Q: The target is a hemerythrin-like domain-containing protein from Candidatus Pelagibacteraceae.

Target sequence: MTTILEFMSVDHDRLDNKIRMYSIEKLVDIEQAESIFLSFKDELERHIIWEEDILFPVFEKKTGIKDGGPTSVMRMEHNQIKNHLQEIKRKLHTKKIQGPCKEEVALFKVLESHNQKEENILYPGIDNLTNEQEKEQMIKQMSLNK

Starting minibinder sequence: MRRRRLNREIAEFLRSFVDAAFPKNPEAREEFLEMIKEFLESGDESESSFSEFFAKFLSLFLRVQSEQ

Structure prediction before any mutation:
């Protein structure tokens, strides 16, 4: 009934809205912007855990593709994303951000491409490789790992 | 255009499927790359056109993979 693409795309939209709110609030109230960013970081990292612990292993098992394949690329991009998130957090905490920083620009660029690869390729691929019962199990597992 | 840049990045990502699955089968790799090229050159940027393309791509990919 609910597909992996549908479930995960809702979460992408929610996270996109949150980072947009951060960008707006940064211009007005830096302390509130920091609070929004920390929430975004925590929620995005949980979203990444769903992918690495639940979704990617299913893809890897069904296809036999792991090292050097598409999930390996996504894991590398997840590390880049986590590094950018950590540096932005540090700069917000020390009040060293007075305008757009390089890490924010890099984060937004990598996230856009990353999320499009997931929505166009990986999530539909996982949906095509799994039946309804398997999808329900994955969604249940992700919902329990909040 | 933003959509065309994203389509190129998606095409590069699809190459990672092909390279990982068929490292010793250049004929298969060329066939998949031609599929990707044909899609990019079609000019149809609709989501339904991409979905049809990817369904064909994945179906053939899994068949070729099962034959190795």
């Amino acid at each position: 009934m609910t597909t992996i693409l549908e479930f995960m795309s809702v979460d992408h939209d929610r996270l996109d809205n949150k980072i947009r709110m951060y960008s707006i609030e940064k211009l007005v109230d830096i302390e509130q912007a920091e609070s929004i960013f920390l929430s975004f970081k925590d929620e995005l990292e949980r979203h990444i855990i769903w992918e690495e612990d639940i979704l990617f292993p299913v893809f890897e098992k069904k296809t036999g593709i792991k090292d050097g394949g598409p999930t390996s690329v996504m894991r590398m991009e997840h590390n880049q994303i986590k590094n950018h998130l950590q540096e932005i957090k540090r700069k917000l905490h020390t009040k060293k951000i007075q305008g757009p920083c390089k890490e924010e620009v890099a984060l937004f660029k990598v996230l856009e491409s990353h999320n499009q690869k997931e929505e166009n390729i990986l999530y539909p691929g996982i949906d095509n490789l799994t039946n309804e019962q398997e999808k329900e199990q994955m969604i249940k597992q992700m919902s329990l790992n909040k | 255009m933003r959509r065309r840049r994203l389509n190129r990045e998606i095409a590069e990502f699809l190459r990672s499927f092909v390279d990982a699955a068929f490292p010793k089968n250049p004929e298969a790799r060329e066939e998949f790359l031609e599929m990707i090229k044909e899609f990019l050159e079609s000019g149809d940027e609709s989501e339904s056109s991409f979905s049809e393309f990817f369904a064909k791509f994945l179906s053939l990919f899994l068949r070729v993979q099962s034959e190795q």

A: Every structure here is a model, and every effect on binding is predicted rather than measured.

Q: The first trial is p.Ala21Met, in the binder's first helix. What does the alanine touch, and how does methionine compare?

A: The starting design has no reliable placement on the target, so Ala21 has no contacts to assign. The calculation is indifferent to the mutation. The placement remains uncertain with methionine, and the starting design stays.

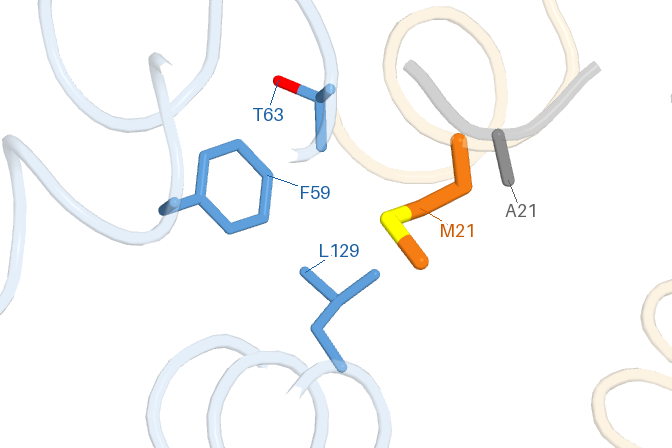
Close-up of p.Ala21Met with target Phe59, Thr63 and Leu129 in blue, the old side chain in gray and the new one in orange, with the old binder overlaid on the new pose. The close-ups each come from a single predicted structure, whose polar contacts are dashed; a bond that most other predictions lack is treated as absent in the text.

Q: What about p.Ser16Val, in the same helix?

A: Ser16 likewise has no dependable contacts. The calculation favors valine, making this the best design so far. The binder now takes a defined position, with Val16 against target Gly69, Pro70 and Val73. A compact, nonpolar side chain probably suits that largely nonpolar patch better than a hydroxyl does.

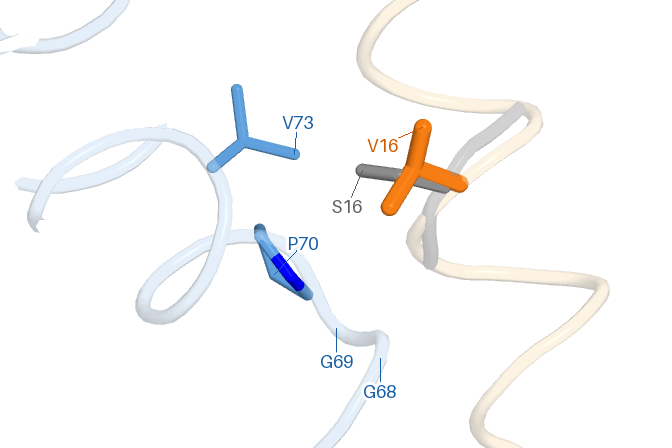
Close-up of p.Ser16Val with target Gly68, Gly69, Pro70 and Val73.

Q: With Val16 in place, how does p.Ala21Leu fare?

A: Binder Ala21 only grazes target Ile65. Leucine is disfavored by the calculation and is dropped. It reaches target Phe59, but binder Phe17 loses target Ile65 while gaining Gly125, and binder Gln65 loses a hydrogen bond to the backbone of target Thr63. The added bulk seems to disturb neighboring contacts, at a cost the new packing does not repay.

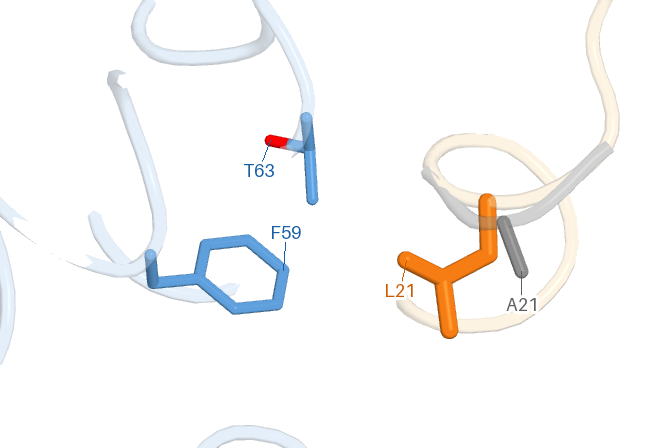
Close-up of p.Ala21Leu with target Phe59 and Thr63, the old binder overlaid on the new pose.

Q: And p.Ala20Tyr, one position earlier?

A: Binder Ala20 lightly brushes Ile65, Gly68 and Gly69 in a target loop. The calculation strongly disfavors tyrosine, and the binder can no longer be placed with confidence. There may be no room for an aromatic ring so near the loop's backbone. Alanine stays.

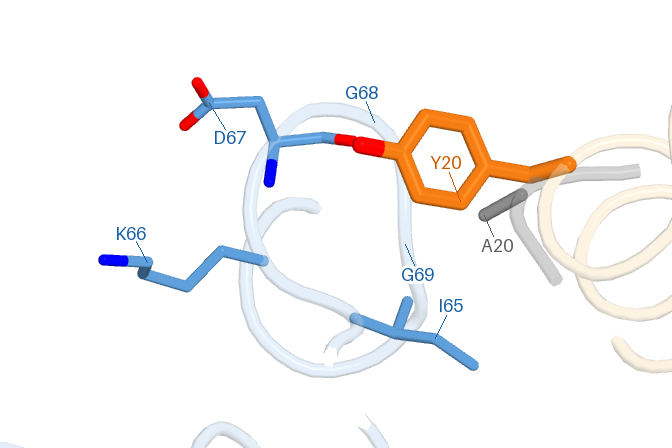
Close-up of p.Ala20Tyr with target Ile65, Lys66, Asp67, Gly68 and Gly69.

Q: What happens with p.Phe50Tyr, in the binder's third helix?

A: Phe50 rests against target Asn120. Tyrosine is strongly favored by the calculation and joins Val16 in the best design so far. It keeps that packing and adds a hydrogen bond to the backbone of Asn120, so the extra hydroxyl plausibly anchors the ring. The binder's amino terminus may contribute too: Met1 gains contacts with target Ser9 and Asp13, and Arg2 forms a salt bridge with target Asp16. Binder Leu6, however, leaves target Gln116.

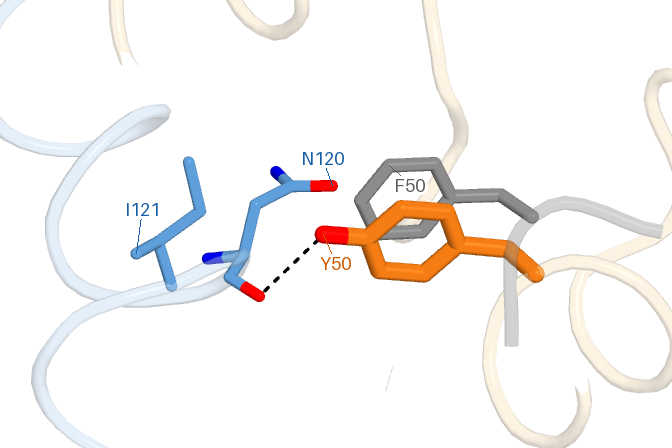
Close-up of p.Phe50Tyr with target Asn120 and Ile121.

Q: Farther along that helix, what does p.Gln65Arg do?

A: Binder Gln65 hydrogen-bonds to the backbone of target Thr63. The calculation disfavors arginine, so glutamine remains. Arg65 only skims target Thr63 and Gly64, and the new contacts of binder Met1 and Arg2 disappear. In this pose, the longer side chain apparently fails to replace the hydrogen bond, though the distant losses may matter as well.

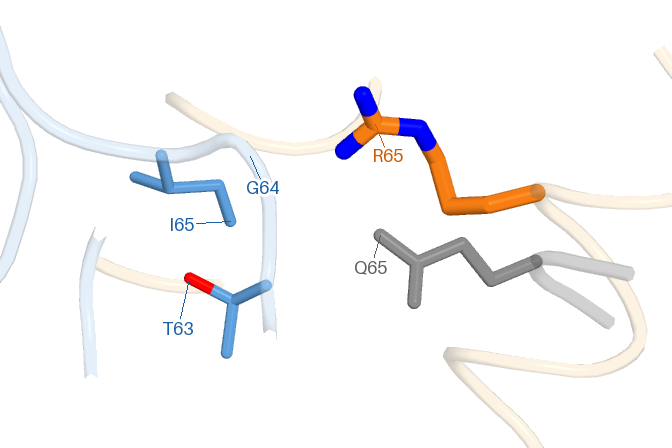
Close-up of p.Gln65Arg with target Thr63, Gly64 and Ile65.

Q: How does p.Phe61Leu compare with the best design so far?

A: Binder Phe61, also in the third helix, lies against target Ile65. This mutation is disfavored by the calculation. Leucine makes no consistent contact with the target, which suggests that being hydrophobic is not enough without the ring's reach. Some packing appears elsewhere, including binder Leu58 on target Leu129, but binder Met1 and Arg2 again lose contacts.

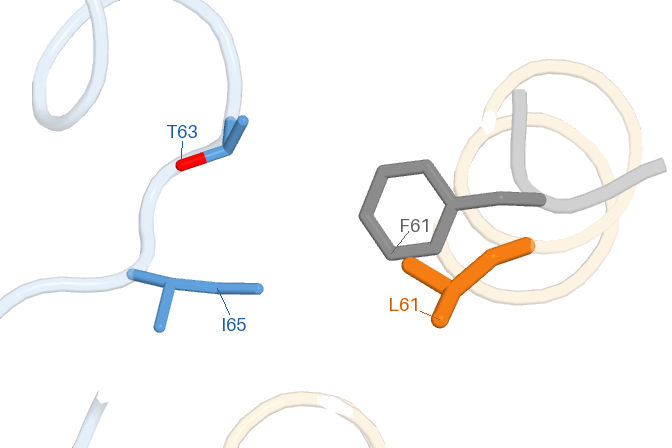
Close-up of p.Phe61Leu with target Thr63 and Ile65.

Q: Back in the first helix, what comes of p.Glu9Pro?

A: Binder Glu9 sits against target Ser113 and hydrogen-bonds to it. The calculation strongly disfavors proline. It holds no lasting contact, and binder Arg2 loses its salt bridges to target Asp16 and Glu112. Proline lacks both a polar side chain and the backbone amide hydrogen that a helix uses, so it probably distorts the helix as well as removing the bond.

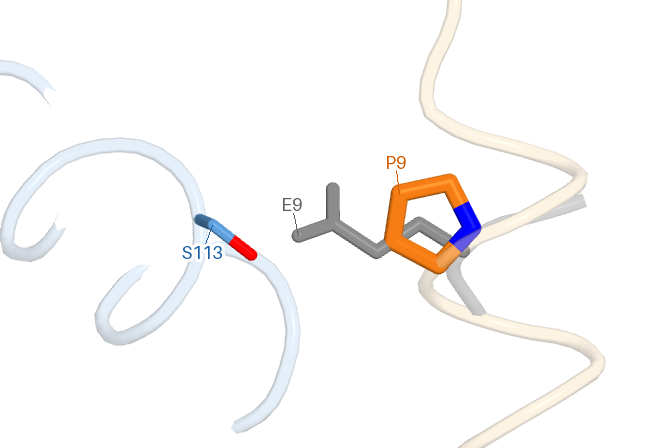
Close-up of p.Glu9Pro with target Ser113.

Q: What about p.Arg4Glu, near the start of that helix?

A: Binder Arg4 touches target Leu5, Glu119 and Asn120. Glutamate is strongly favored by the calculation and is carried forward with Val16 and Tyr50. Glu4 itself has no stable partner on the target. The pose shifts: binder Met1 leaves target Ser9 and Asp13 to lie against Glu112 and Ser113, its backbone hydrogen-bonding to Glu112, while binder Arg2 gives up target Asp16. Removing arginine may let the binder settle more comfortably, and a negative charge generally suits a helix's amino end, but the contacts alone do not explain so large a gain.

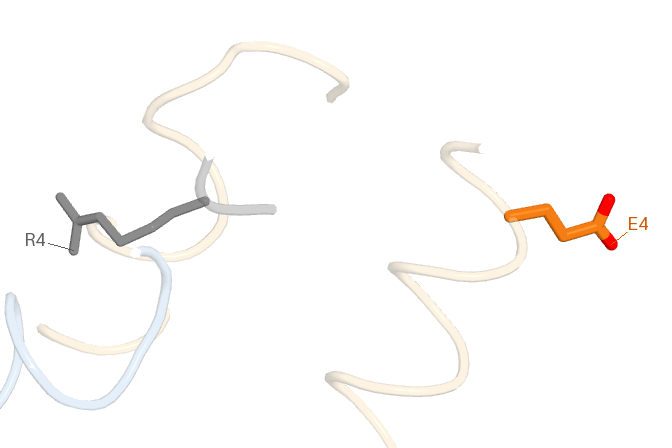
Close-up of p.Arg4Glu, the old binder overlaid on the new pose, with no target residue near enough to draw.

Q: On this new background, how does p.Tyr50Gln do?

A: Binder Tyr50 still leans on target Asn120, now without the hydrogen bond. The calculation disfavors glutamine. It makes no persistent contact, and the pose shifts again, with binder Arg2 and Leu6 replacing Met1 around target Glu112. A flexible polar side chain seems a poor substitute for the ring's broad surface, and tyrosine is kept.

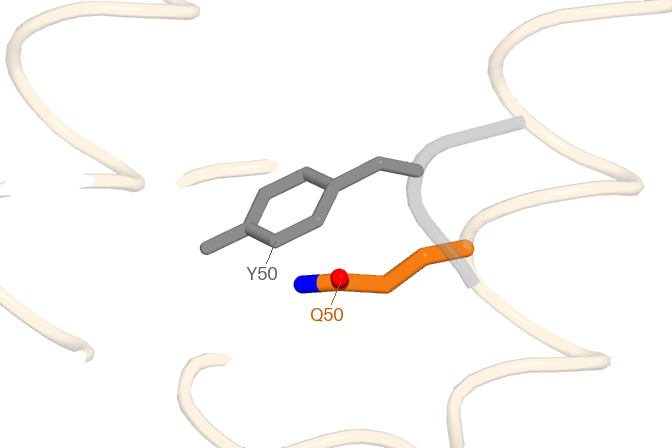
Close-up of p.Tyr50Gln, the old binder overlaid on the new pose, with no target residue near enough to draw.

Q: What is the effect of p.Ala55Ile, in the third helix?

A: Binder Ala55 just reaches target Asn128. Isoleucine is neither favored nor disfavored by the calculation, so alanine stays. The larger side chain does settle against Asn128, but covering a polar amide with hydrocarbon probably earns little.

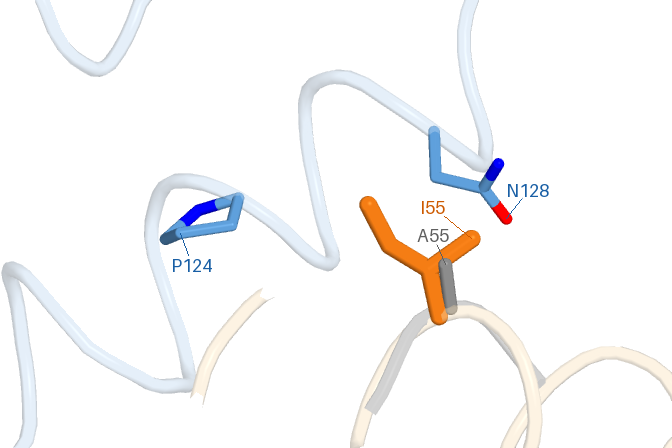
Close-up of p.Ala55Ile with target Pro124 and Asn128.

Q: And p.Glu47Ala, in a binder loop?

A: Glu47 makes only glancing contact with target Asn120. The calculation disfavors alanine. Its contact is just as faint, while binder Phe54 loses its packing against target Phe59. The local contacts do not explain the result; an indirect effect on how the third helix sits is possible.

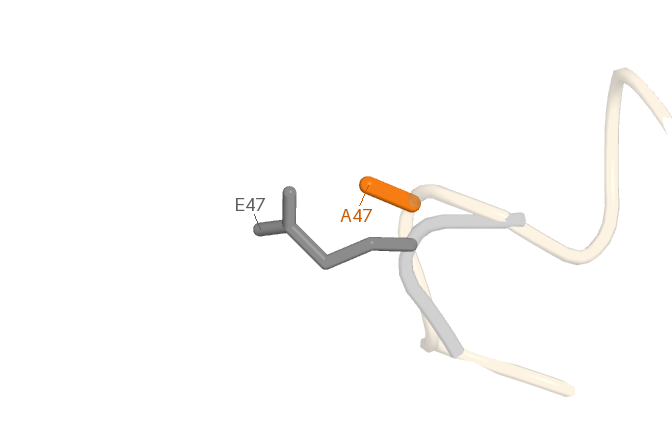
Close-up of p.Glu47Ala, with no target residue near enough to draw.

Q: What does the calculation make of p.Phe61Ala?

A: In the current pose, binder Phe61 covers both target Thr63 and Ile65. Alanine is disfavored. It keeps neither contact, and although binder Leu62 picks up Thr63, binder Phe13 loses target Leu122 and binder Phe54 loses target Phe59. As with leucine, the smaller side chain appears unable to span the gap.

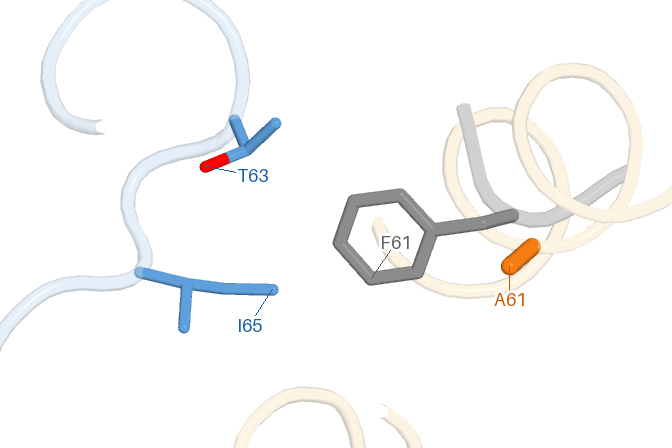
Close-up of p.Phe61Ala with target Thr63 and Ile65.

Q: How about p.Leu40Met, in the binder's second helix?

A: Leu40 has no regular contact with the target. The calculation shows no clear preference, and leucine is retained. Methionine does not engage the target either, so this looks like a tolerated exchange of similar side chains outside the interface.

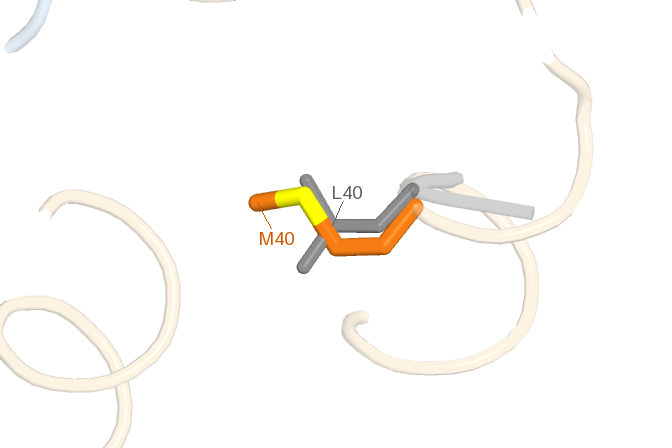
Close-up of p.Leu40Met, with no target residue near enough to draw.

Q: The mutation p.Gln65Arg comes up again, now with binder Glu4 present. What happens?

A: Here binder Gln65 has only marginal contact with target Thr63. The calculation rates the two designs about equally, and glutamine stays. Arginine lies against Thr63 and hydrogen-bonds to the backbones of target Lys62 and Thr63. Unlike before, there is no glutamine hydrogen bond to lose, and the new bonds may only offset the cost of immobilizing a long, charged side chain.

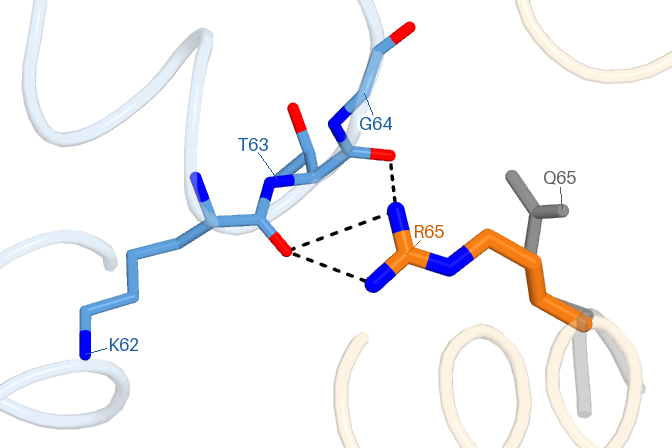
Close-up of p.Gln65Arg with target Lys62, Thr63 and Gly64.

Q: What follows from p.Ile10Asn, in the first helix?

A: Binder Ile10 nestles against target Lys117 and Ile121. Asparagine is strongly disfavored by the calculation. It keeps only Ile121, and the pose shifts, with binder Met1 losing target Glu112 and Ser113 while binder Arg2 finds target Asp16, Asn115 and Gln116. A polar amide is probably a poor match for the surface formed by isoleucine and the hydrocarbon stem of lysine.

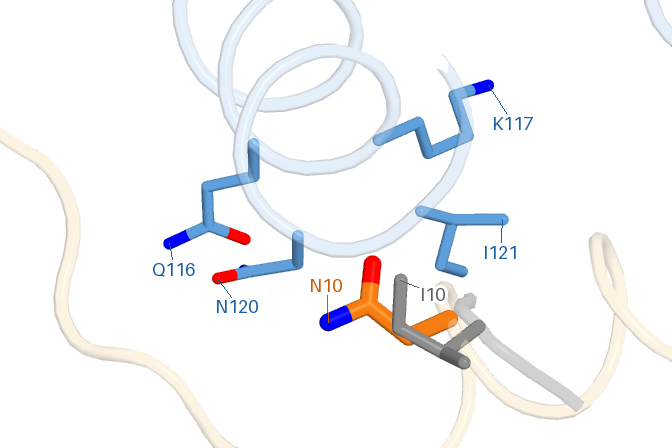
Close-up of p.Ile10Asn with target Gln116, Lys117, Asn120 and Ile121.

Q: And how does p.Ala21Arg fare?

A: Binder Ala21 now sits directly against target Ile65. The calculation strongly disfavors arginine, which merely brushes target Gly64 and Ile65. Binder Phe54, Leu58 and Phe61 lose target Phe59, Gly125 and Thr63, respectively. Together with the leucine result, this suggests that bulk here disrupts the surrounding packing, and charge may add to the penalty. Methionine makes no difference only in a design with no defined pose to disturb.

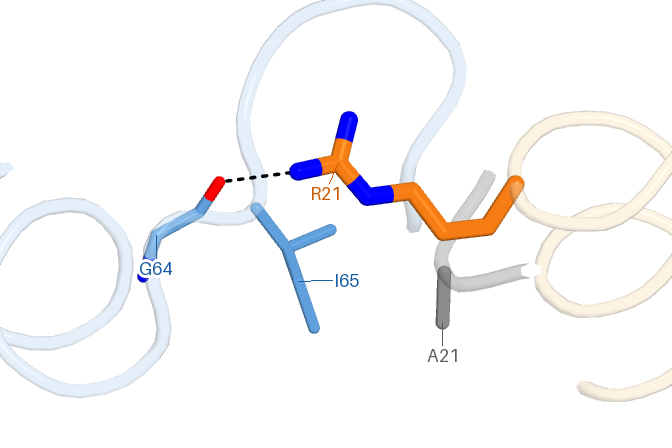
Close-up of p.Ala21Arg with target Gly64 and Ile65.

Q: Which design is best overall?

A: It is p.Arg4Glu+p.Ser16Val+p.Phe50Tyr. The calculation strongly favors it over the starting design, and its interface is predicted with confidence.

Final sequence: MRRERLNREIAEFLRVFVDAAFPKNPEAREEFLEMIKEFLESGDESESSYSEFFAKFLSLFLRVQSEQ

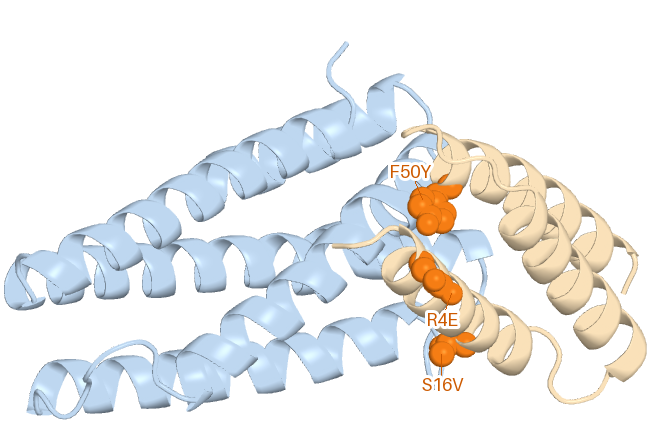
The whole final complex, with the target in pale blue, the binder in pale orange and the side chains that differ from the start as orange spheres.

Q: What does this target want from a binder?

A: The predictions favor a mostly hydrophobic face built from the binder's first and third helices. In the first, Ile10, Phe13 and Leu14 gather around target Ile121, Val16 meets target Gly69, Pro70 and Val73, and Phe17 covers target Phe59, Thr63, Ile65 and Pro70. In the third, Phe54 and Leu58 share target Gly125, while rings are preferred at binder positions 50 and 61: tyrosine against target Asn120, and phenylalanine against target Thr63 and Ile65. Binder Phe13, Leu14, Phe17, Phe54 and Leu58 are never varied, so their roles rest on modeled contacts alone.

At the polar edge, binder Met1 and Arg5 engage target Glu112, and binder Glu9 bonds to target Ser113. Glutamate is also preferred over arginine at binder position 4 and over alanine at 47, despite little direct contact.

The predictions argue against bulky side chains at binder positions 20 and 21, a polar residue at 10, proline at 9, and loss of the ring at 50 or 61. They favor keeping the nonpolar face closely fitted, while extra contacts at binder positions 55 and 65 bring no clear predicted gain.